# Substitutions in a nanobody modelled against ribosomal protein uL11

The target was large ribosomal subunit protein uL11 from Canis lupus familiaris.

Target sequence: MPPKFDPNEIKVVYLRCTGGEVGATSALAPKIGPLGLSPKKVGDDIAKATGDWKGLRITVKLTIQNRQAQIEVVPSASALIIKALKEPPRDRKKQKNIKHSGNITFDEIVNIARQMRHRSLARELSGTIKEILGTAQSVGCNVDGRHPHDIIDDINSGAVECPAS

Starting nanobody, numbered sequentially rather than by an antibody scheme: QLQLVESGGGLVQPGGSLRLSCEASGSISGIDAMAWYRQAPGKQRELVAWIMPNGVTNYADSVKGRFTISRDNAKNTVYLQMNSLRPEDTAIYYCAARLEDAEDPAIHWGKGTPVTVSS

A model of the two together, with the target as the first chain:
């Protein structure tokens, strides 16, 4: 095979996967095989890097340089919220109907908004926070024990002040 | 690649109405929030309204009560019903969409549709 890449050049590849799975790498082989990487090894590395996201559909970013791939999870807003809800105290008893607590803190919403800032439709962080609150409503969770829309209303009225950054 | 195409802009008298549409096509998988922005000459682009797939909406104070955002998820189309238009509403109106599962940057923008409110 003729050379298809400069190993020192940085290449970025995005792909969708299910967290924790070594599966569906069919889109991976065409994207990284020509770059001199093993699709199987990279697939195994993705499964390891996404273990905290088990069962969730997520996007991963591969940064490839010098025949090495660095893997970064690029989660959706809903995935970030669901992951925050899934950090209850460990309970290894029986489980039939896992219902997450359905509550996260406003500080967690703000932190998620910061992570999502570059993907936000809003110009300012306060708008991004409202987007994340809208996603929390769709997920079905409360924020500080309140319905997310009530907090959106308070931000709009000035009753809740958002950080600038 | 995701494409957003706005329509429905034009010239209208104060107090009139317009309905803007924005249809998404191409790589539409993963569209989450959709929005309308506007930019008047010499001003920064500002959010007009956004809408989530579940129907949650938010409006800029300047348009609240006059504009209604809605979406048809099956058609991947967002609408802006603009009533009681004022000269201050004159701007280029842009459609925007956020992708949750994109191989691209998170936000995609349409080319815009001009709206002029004047006698």
């Amino acid at each position: 095979m003729p050379p298809k890449f400069d190993p020192n050049e940085i290449k970025v590849v995005y792909l969708r996967c299910t967290g924790g799975e070594v599966g569906a790498t069919s889109a991976l082989a065409p994207k990284i095989g020509p770059l001199g990487l093993s699709p199987k090894k990279v697939g195994d590395d993705i499964a390891k890097a996404t273990g905290d996201w088990k069962g969730l559909r997520i996007t991963v970013k591969l940064t490839i340089q010098n025949r090495q791939a660095q893997i970064e999870v690029v989660p959706s807003a809903s995935a970030l919220i669901i992951k925050a809800l899934k950090e209850p105290p460990r309970d290894r008893k029986k489980q039939k109907n896992i219902k997450h607590s359905g509550n996260i803190t406003f500080d967690e919403i703000v932190n998620i908004a910061r992570q999502m800032r570059h993907r936000s439709l809003a110009r300012e962080l306060s708008g991004t926070i409202k987007e994340i609150l809208g996603t929390a409503q769709s997920v079905g969770c409360n924020v500080d024990g309140r319905h997310p829309h009530d907090i959106i209303d308070d931000i709009n009225s000035g009753a809740v002040e958002c950080p600038a950054s | 690649q995701l494409q957003l195409v706005e329509s429905g802009g034009g010239l209208v008298q104060p107090g009139g109405s317009l309905r803007l549409s924005c249809e998404a096509s191409g790589s539409i998988s993963g569209i989450d929030a959709m929005a309308w922005y506007r930019q008047a000459p010499g001003k920064q682009r500002e959010l007009v309204a956004w809408i989530m797939p579940n129907g949650v909406t938010n409006y800029a104070d300047s348009v609240k009560g006059r504009f209604t955002i809605s979406r048809d998820n099956a058609k991947n189309t967002v609408y802006l019903q603009m009533n009681s238009l004022r000269p201050e509403d004159t701007a280029i109106y842009y459609c925007a969409a956020r992708l949750e599962d994109a191989e691209d940057p998170a936000i995609h923008w349409g080319k815009g549709t001009p709206v002029t409110v004047s006698s």

All structures and changes in binding described here were computed, not measured.

## CDR3 and the target's strands

With E103L+A106E, the binder was predicted to hold the target about as firmly as the starting design, which remained the current lead. In CDR3, E103 had formed a salt bridge with target K31, whereas leucine lay against Y14 on a target strand. Position 106 made no lasting contact as either alanine or glutamate. Binder A102 also gained packing against target Y14 and T59, so new nonpolar contacts may have offset the lost charge pair.

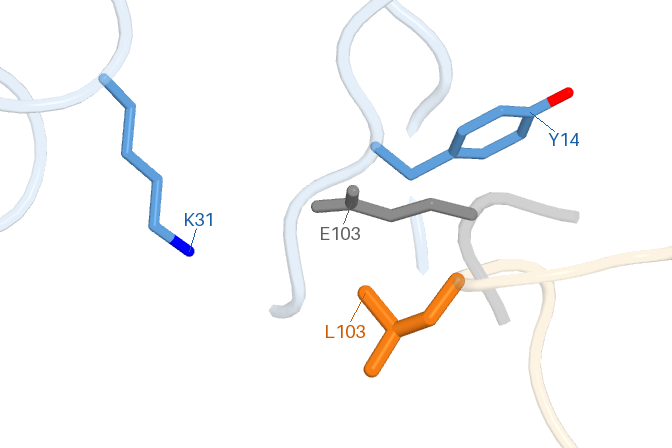
E103L is shown near target Y14 and K31, with the old side chain in gray, the new one in orange and target residues in blue. Dashes in these pictures mark polar contacts in a single prediction; the discussion ignores those that don't recur across predictions.

## CDR2 and the helix bearing target K130

The design with N58H+A97F fell far short of the current lead in predicted binding. In CDR2, N58 had only grazed target K130 and N156, while A97 in CDR3 had no stable partner. The variant could not be placed reliably on the target, so contacts could not explain the loss or assign it to either substitution.

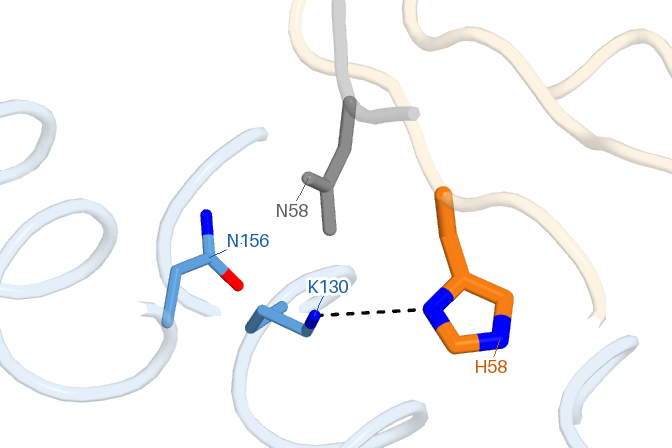
The binder's N58H substitution is shown with target K130 and N156.

Swapped into the current lead, S29D+N58D greatly boosted predicted binding, and both substitutions were carried forward. Position 29 in CDR1 had no persistent contact before or after. D58, however, packed against target K130 and formed a salt bridge with it, and binder E103 gained packing against target R16. A carboxylate complements the positive charge of lysine as a neutral amide cannot. This made D58 the likelier source of the gain, although it was not tested alone.

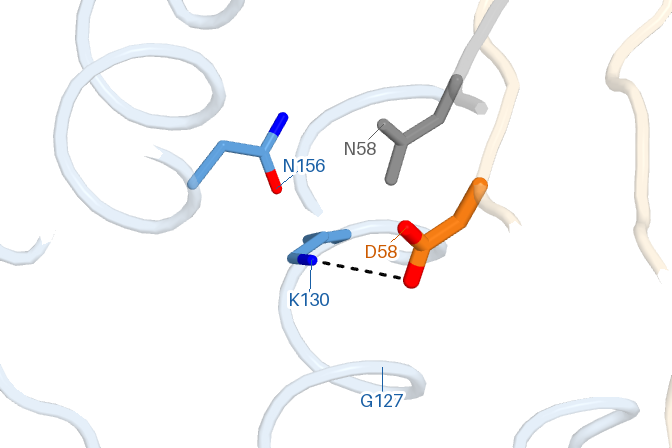
The binder's N58D substitution is shown with target G127, K130 and N156.

## The target's R119 loop and neighboring helix

For the binder carrying L99K+P105L, the modelled association was favored over that of the current lead, and this design took its place. Within CDR3, P105 had rested on target Y14 and V74, whereas L105 spanned target Y14 and R119. K99 made a backbone hydrogen bond to target R119 that L99 had lacked in the preceding lead, while binder D101 lost its salt bridge to target R16. Leucine's longer reach may have suited the aromatic ring and the arginine's aliphatic stem, but the two substitutions were not separated here.

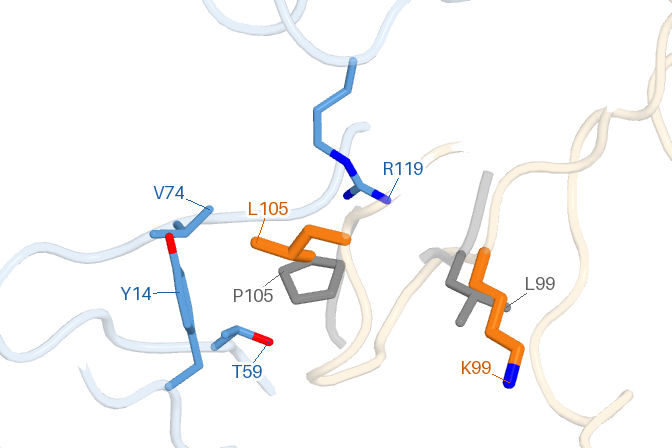
The binder's L99K+P105L substitutions are shown with target Y14, T59, V74 and R119.

With M34V+D104W, the binder was predicted to hold the target far less firmly, and the pair was dropped. V34 in CDR1 brushed target L121, where methionine had made no regular contact. In CDR3, D104 had lightly touched target R119, and the much larger tryptophan found no stable partner. Several binder residues gained packing on target L121, but framework Y37 lost its hydrogen bond to that residue's backbone, and binder N54 lost one to target S138. The added packing apparently did not compensate for the disturbed polar contacts.

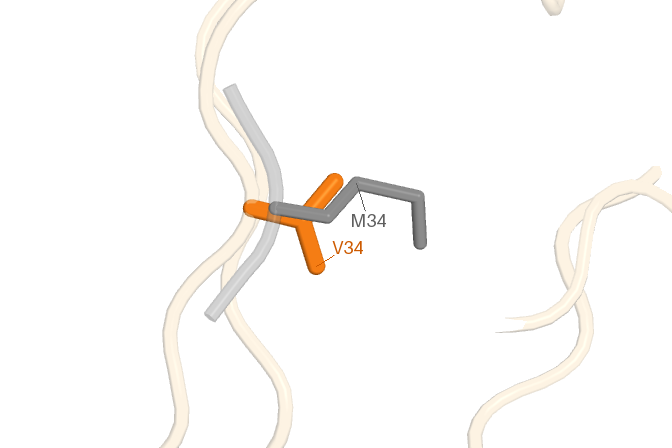
The binder's M34V substitution is shown, with no target residue near enough to be drawn.

The D58Y+L105E design underperformed the current lead by a wide margin in the predictions and was set aside. It removed both the salt bridge to target K130 and the leucine lying against target Y14 and R119. No dependable model of the complex emerged, so the new contacts were unknown. Losing a complementary charge or putting a carboxylate at a packing site could each have been costly.

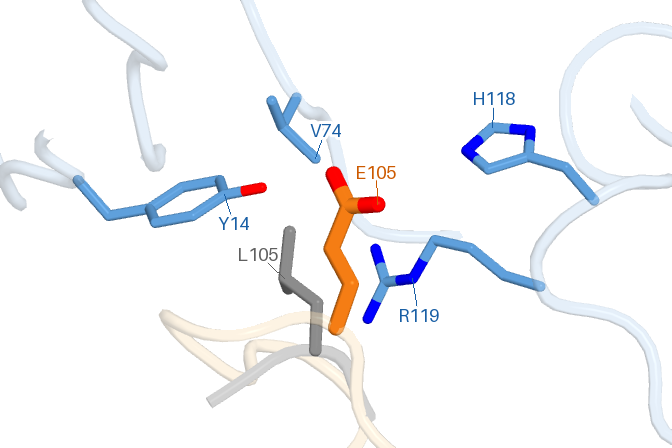
The binder's L105E substitution is shown with target Y14, V74, H118 and R119.

Introduced into the current lead, A33Y+I107Y severely impaired computed binding and was not kept. In CDR1, A33 had just reached target L121, whereas Y33 lay against target E131. In CDR3, I107 had contacted target L121, while Y107 covered target R119, S120 and L121 and hydrogen-bonded to the R119 backbone. However, binder Y37 and N54 lost their hydrogen bonds to the backbones of target L121 and G134, respectively. One or both rings may have shifted the binder, gaining local contacts at the expense of more useful ones elsewhere.

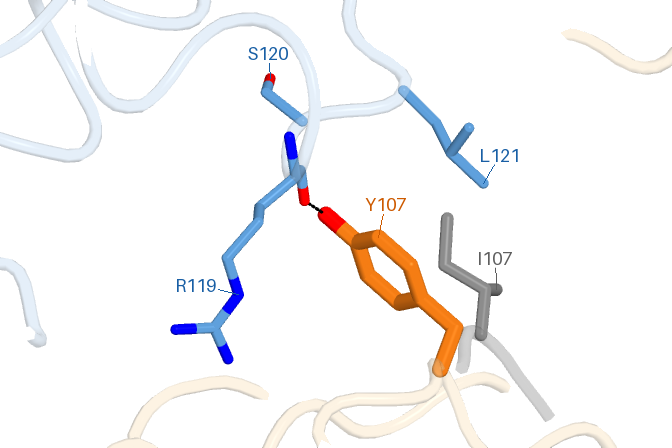
The binder's I107Y substitution is shown with target R119, S120 and L121.

For the binder carrying N54Y, the predicted association was strongly disfavored relative to the current lead, which was retained. N54 in CDR2 had hydrogen-bonded to target S138 and to the backbone of target G134. Tyrosine kept neither bond and simply leaned on S138, while binder M52 lost its packing against G134. Because glycine leaves a helix backbone exposed to close approach, a short amide probably fitted this surface much better than a bulky ring.

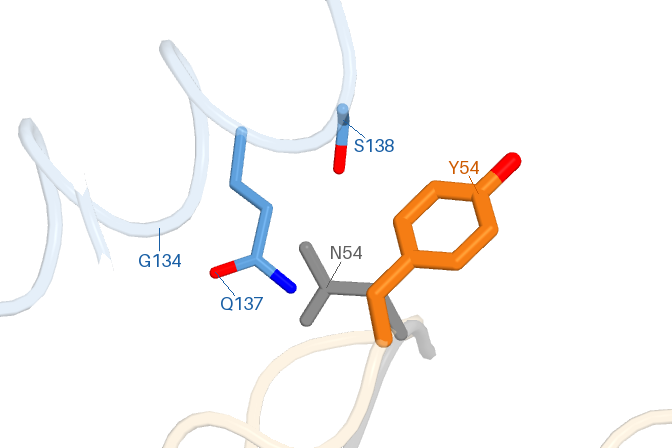
The binder's N54Y substitution is shown with target G134, Q137 and S138.

## CDR3 near target S76, and positions in CDR1

With D101Q+A102D, the binder was expected to hold the target about as firmly as before, and the current lead stood. D101 had hydrogen-bonded to target S76. Glutamine kept that bond, added others to target R16 and the R57 backbone, and packed against target R16, I58 and S76. In contrast, D102 only skimmed target R16 and T59, losing the backbone hydrogen bond that A102 had made to T59. Gains at one position may have cancelled losses at the next.

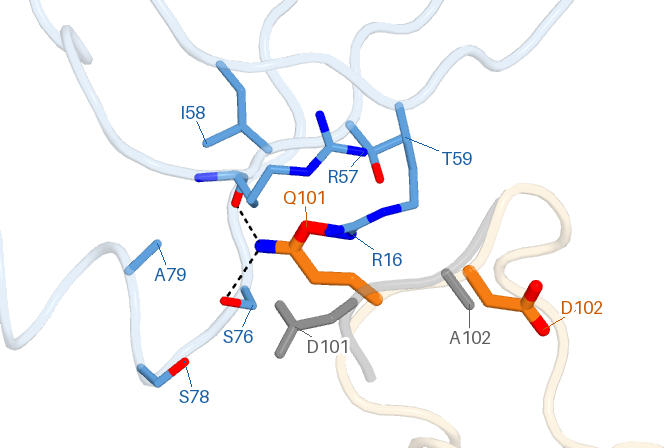
The binder's D101Q+A102D substitutions are shown with target residues including R16, R57, I58, T59 and S76.

The M34L design slightly outperformed the current lead in predicted binding and replaced it. Neither methionine nor leucine at this CDR1 position made sustained contact with the target. Elsewhere, binder L47 gained packing on target A122, and binder R98 gained it on target L121 as binder I107 lost it. This position usually points into a nanobody's core, so the small benefit was plausibly indirect, arising from an adjustment of the binding surface.

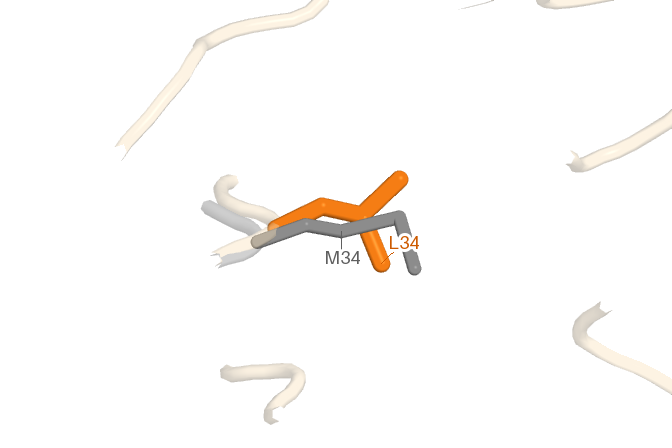
The binder's M34L substitution is shown, with no target residue close enough to appear.

Placed in the current lead, D101W slightly weakened predicted binding and was not adopted. In this lead, aspartate had hydrogen-bonded to target S76 and S78. Tryptophan instead lay against target R16 and made a backbone hydrogen bond to target T59, while binder A102 lost its own bond to T59. The new contacts seemed to repay most of what was lost, suggesting that this site had room for a large side chain but little use for it.

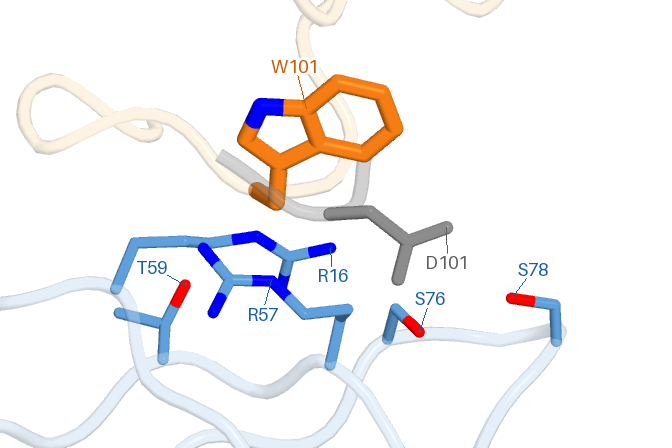
The binder's D101W substitution is shown with target R16, R57, T59, S76 and S78.

For the binder carrying D29S+E103V, the computed association was on par with the current lead, which stayed in place. Position 29 again had no stable partner, consistent with D58 having supplied the earlier gain. E103 had packed along target Y14, L15 and R16, bonded to the R16 backbone and paired with target K31. Valine retained only the Y14 contact, but binder A102 gained packing on target T59 and V74, and framework E46 formed a salt bridge with target R123. As with E103L, the pairing with K31 appeared replaceable.

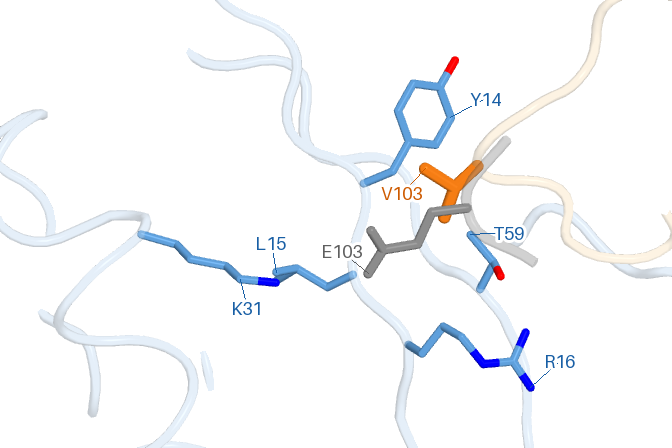
The binder's E103V substitution is shown with target Y14, L15, R16, K31 and T59.

With I28T+K99L, the binder held the target about as firmly in the predictions, leaving the current lead unchanged. Position 28 in CDR1 made no lasting contact in either form. Lysine and leucine at position 99 both hydrogen-bonded to target R119 through the binder's backbone, an interaction that needs no particular side chain. This pointed to P105L as the likelier contributor in L99K+P105L, although the accompanying I28T left some doubt.

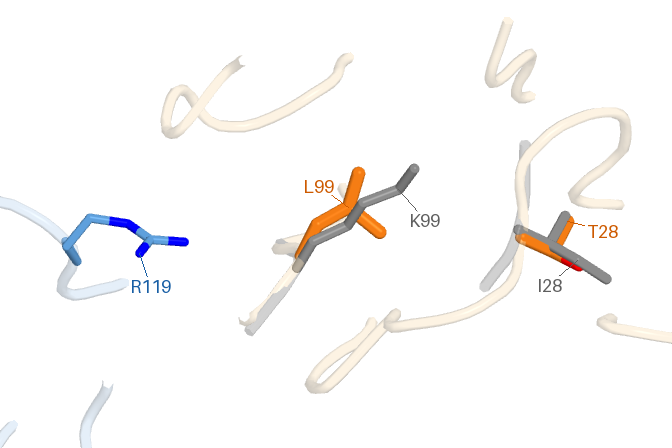
The binder's I28T+K99L substitutions are shown with target R119.

The E100D design underperformed the current lead in modelled binding and was not carried forward. In CDR3, E100 had rested against target S76, hydrogen-bonded to the backbone of target A77 and formed a salt bridge with target R119. Aspartate kept the A77 bond, added one to target S78 and bonded to R119 through its own backbone, but lost the packing and the salt bridge. Since the charge was unchanged, the loss probably reflected the reach provided by glutamate's extra methylene group.

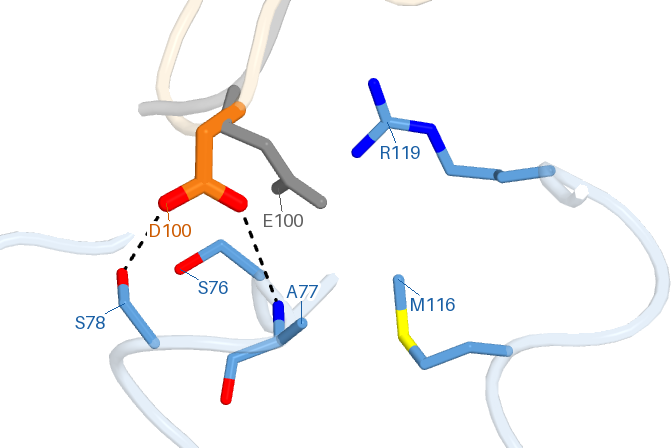
The binder's E100D substitution is shown with target S76, A77, S78, M116 and R119.

## The interface as a whole

The best design overall carried S29D+M34L+N58D+L99K+P105L. It ranked far above the starting nanobody in predicted binding, and its interface was modelled with confidence.

Final sequence: QLQLVESGGGLVQPGGSLRLSCEASGSIDGIDALAWYRQAPGKQRELVAWIMPNGVTDYADSVKGRFTISRDNAKNTVYLQMNSLRPEDTAIYYCAARKEDAEDLAIHWGKGTPVTVSS

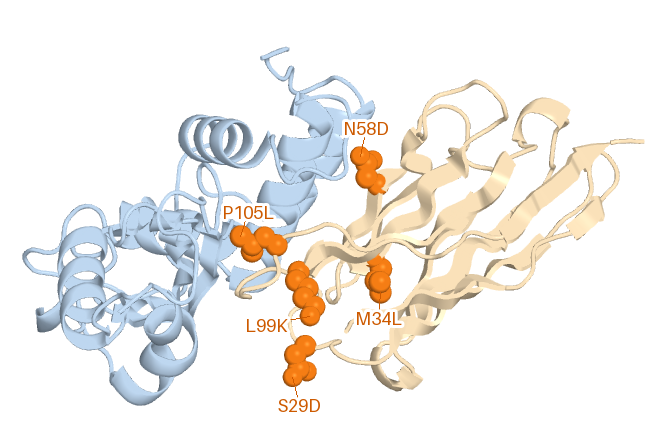
The whole final complex is shown with the target in pale blue, the binder in pale orange and the side chains that differ from the start as orange spheres.

Along the target helix from K130 to S138, the predictions favored a binder with an acidic residue at 58 and a compact hydrogen-bonding residue at 54. Binder W50, M52 and V56 supplied the surrounding packing, and binder R98 paired with target E131, although these residues were never varied. In CDR3, the predictions favored glutamate at 100, long enough to link target A77 and R119, and probably leucine at 105 against target Y14, V74 and R119. Leucine was marginally preferred at binder position 34, while positions 99, 101 and 103 were comparatively tolerant.

The predictions argued against a bulky ring at binder position 54 and a shorter acid at 100. They also disfavored the pairs that placed large aromatic residues at 33, 58, 97, 104 or 107, though individual blame could not be assigned. Additional packing around target L121 was a poor exchange when it came with the loss of hydrogen bonds made by binder Y37 and N54.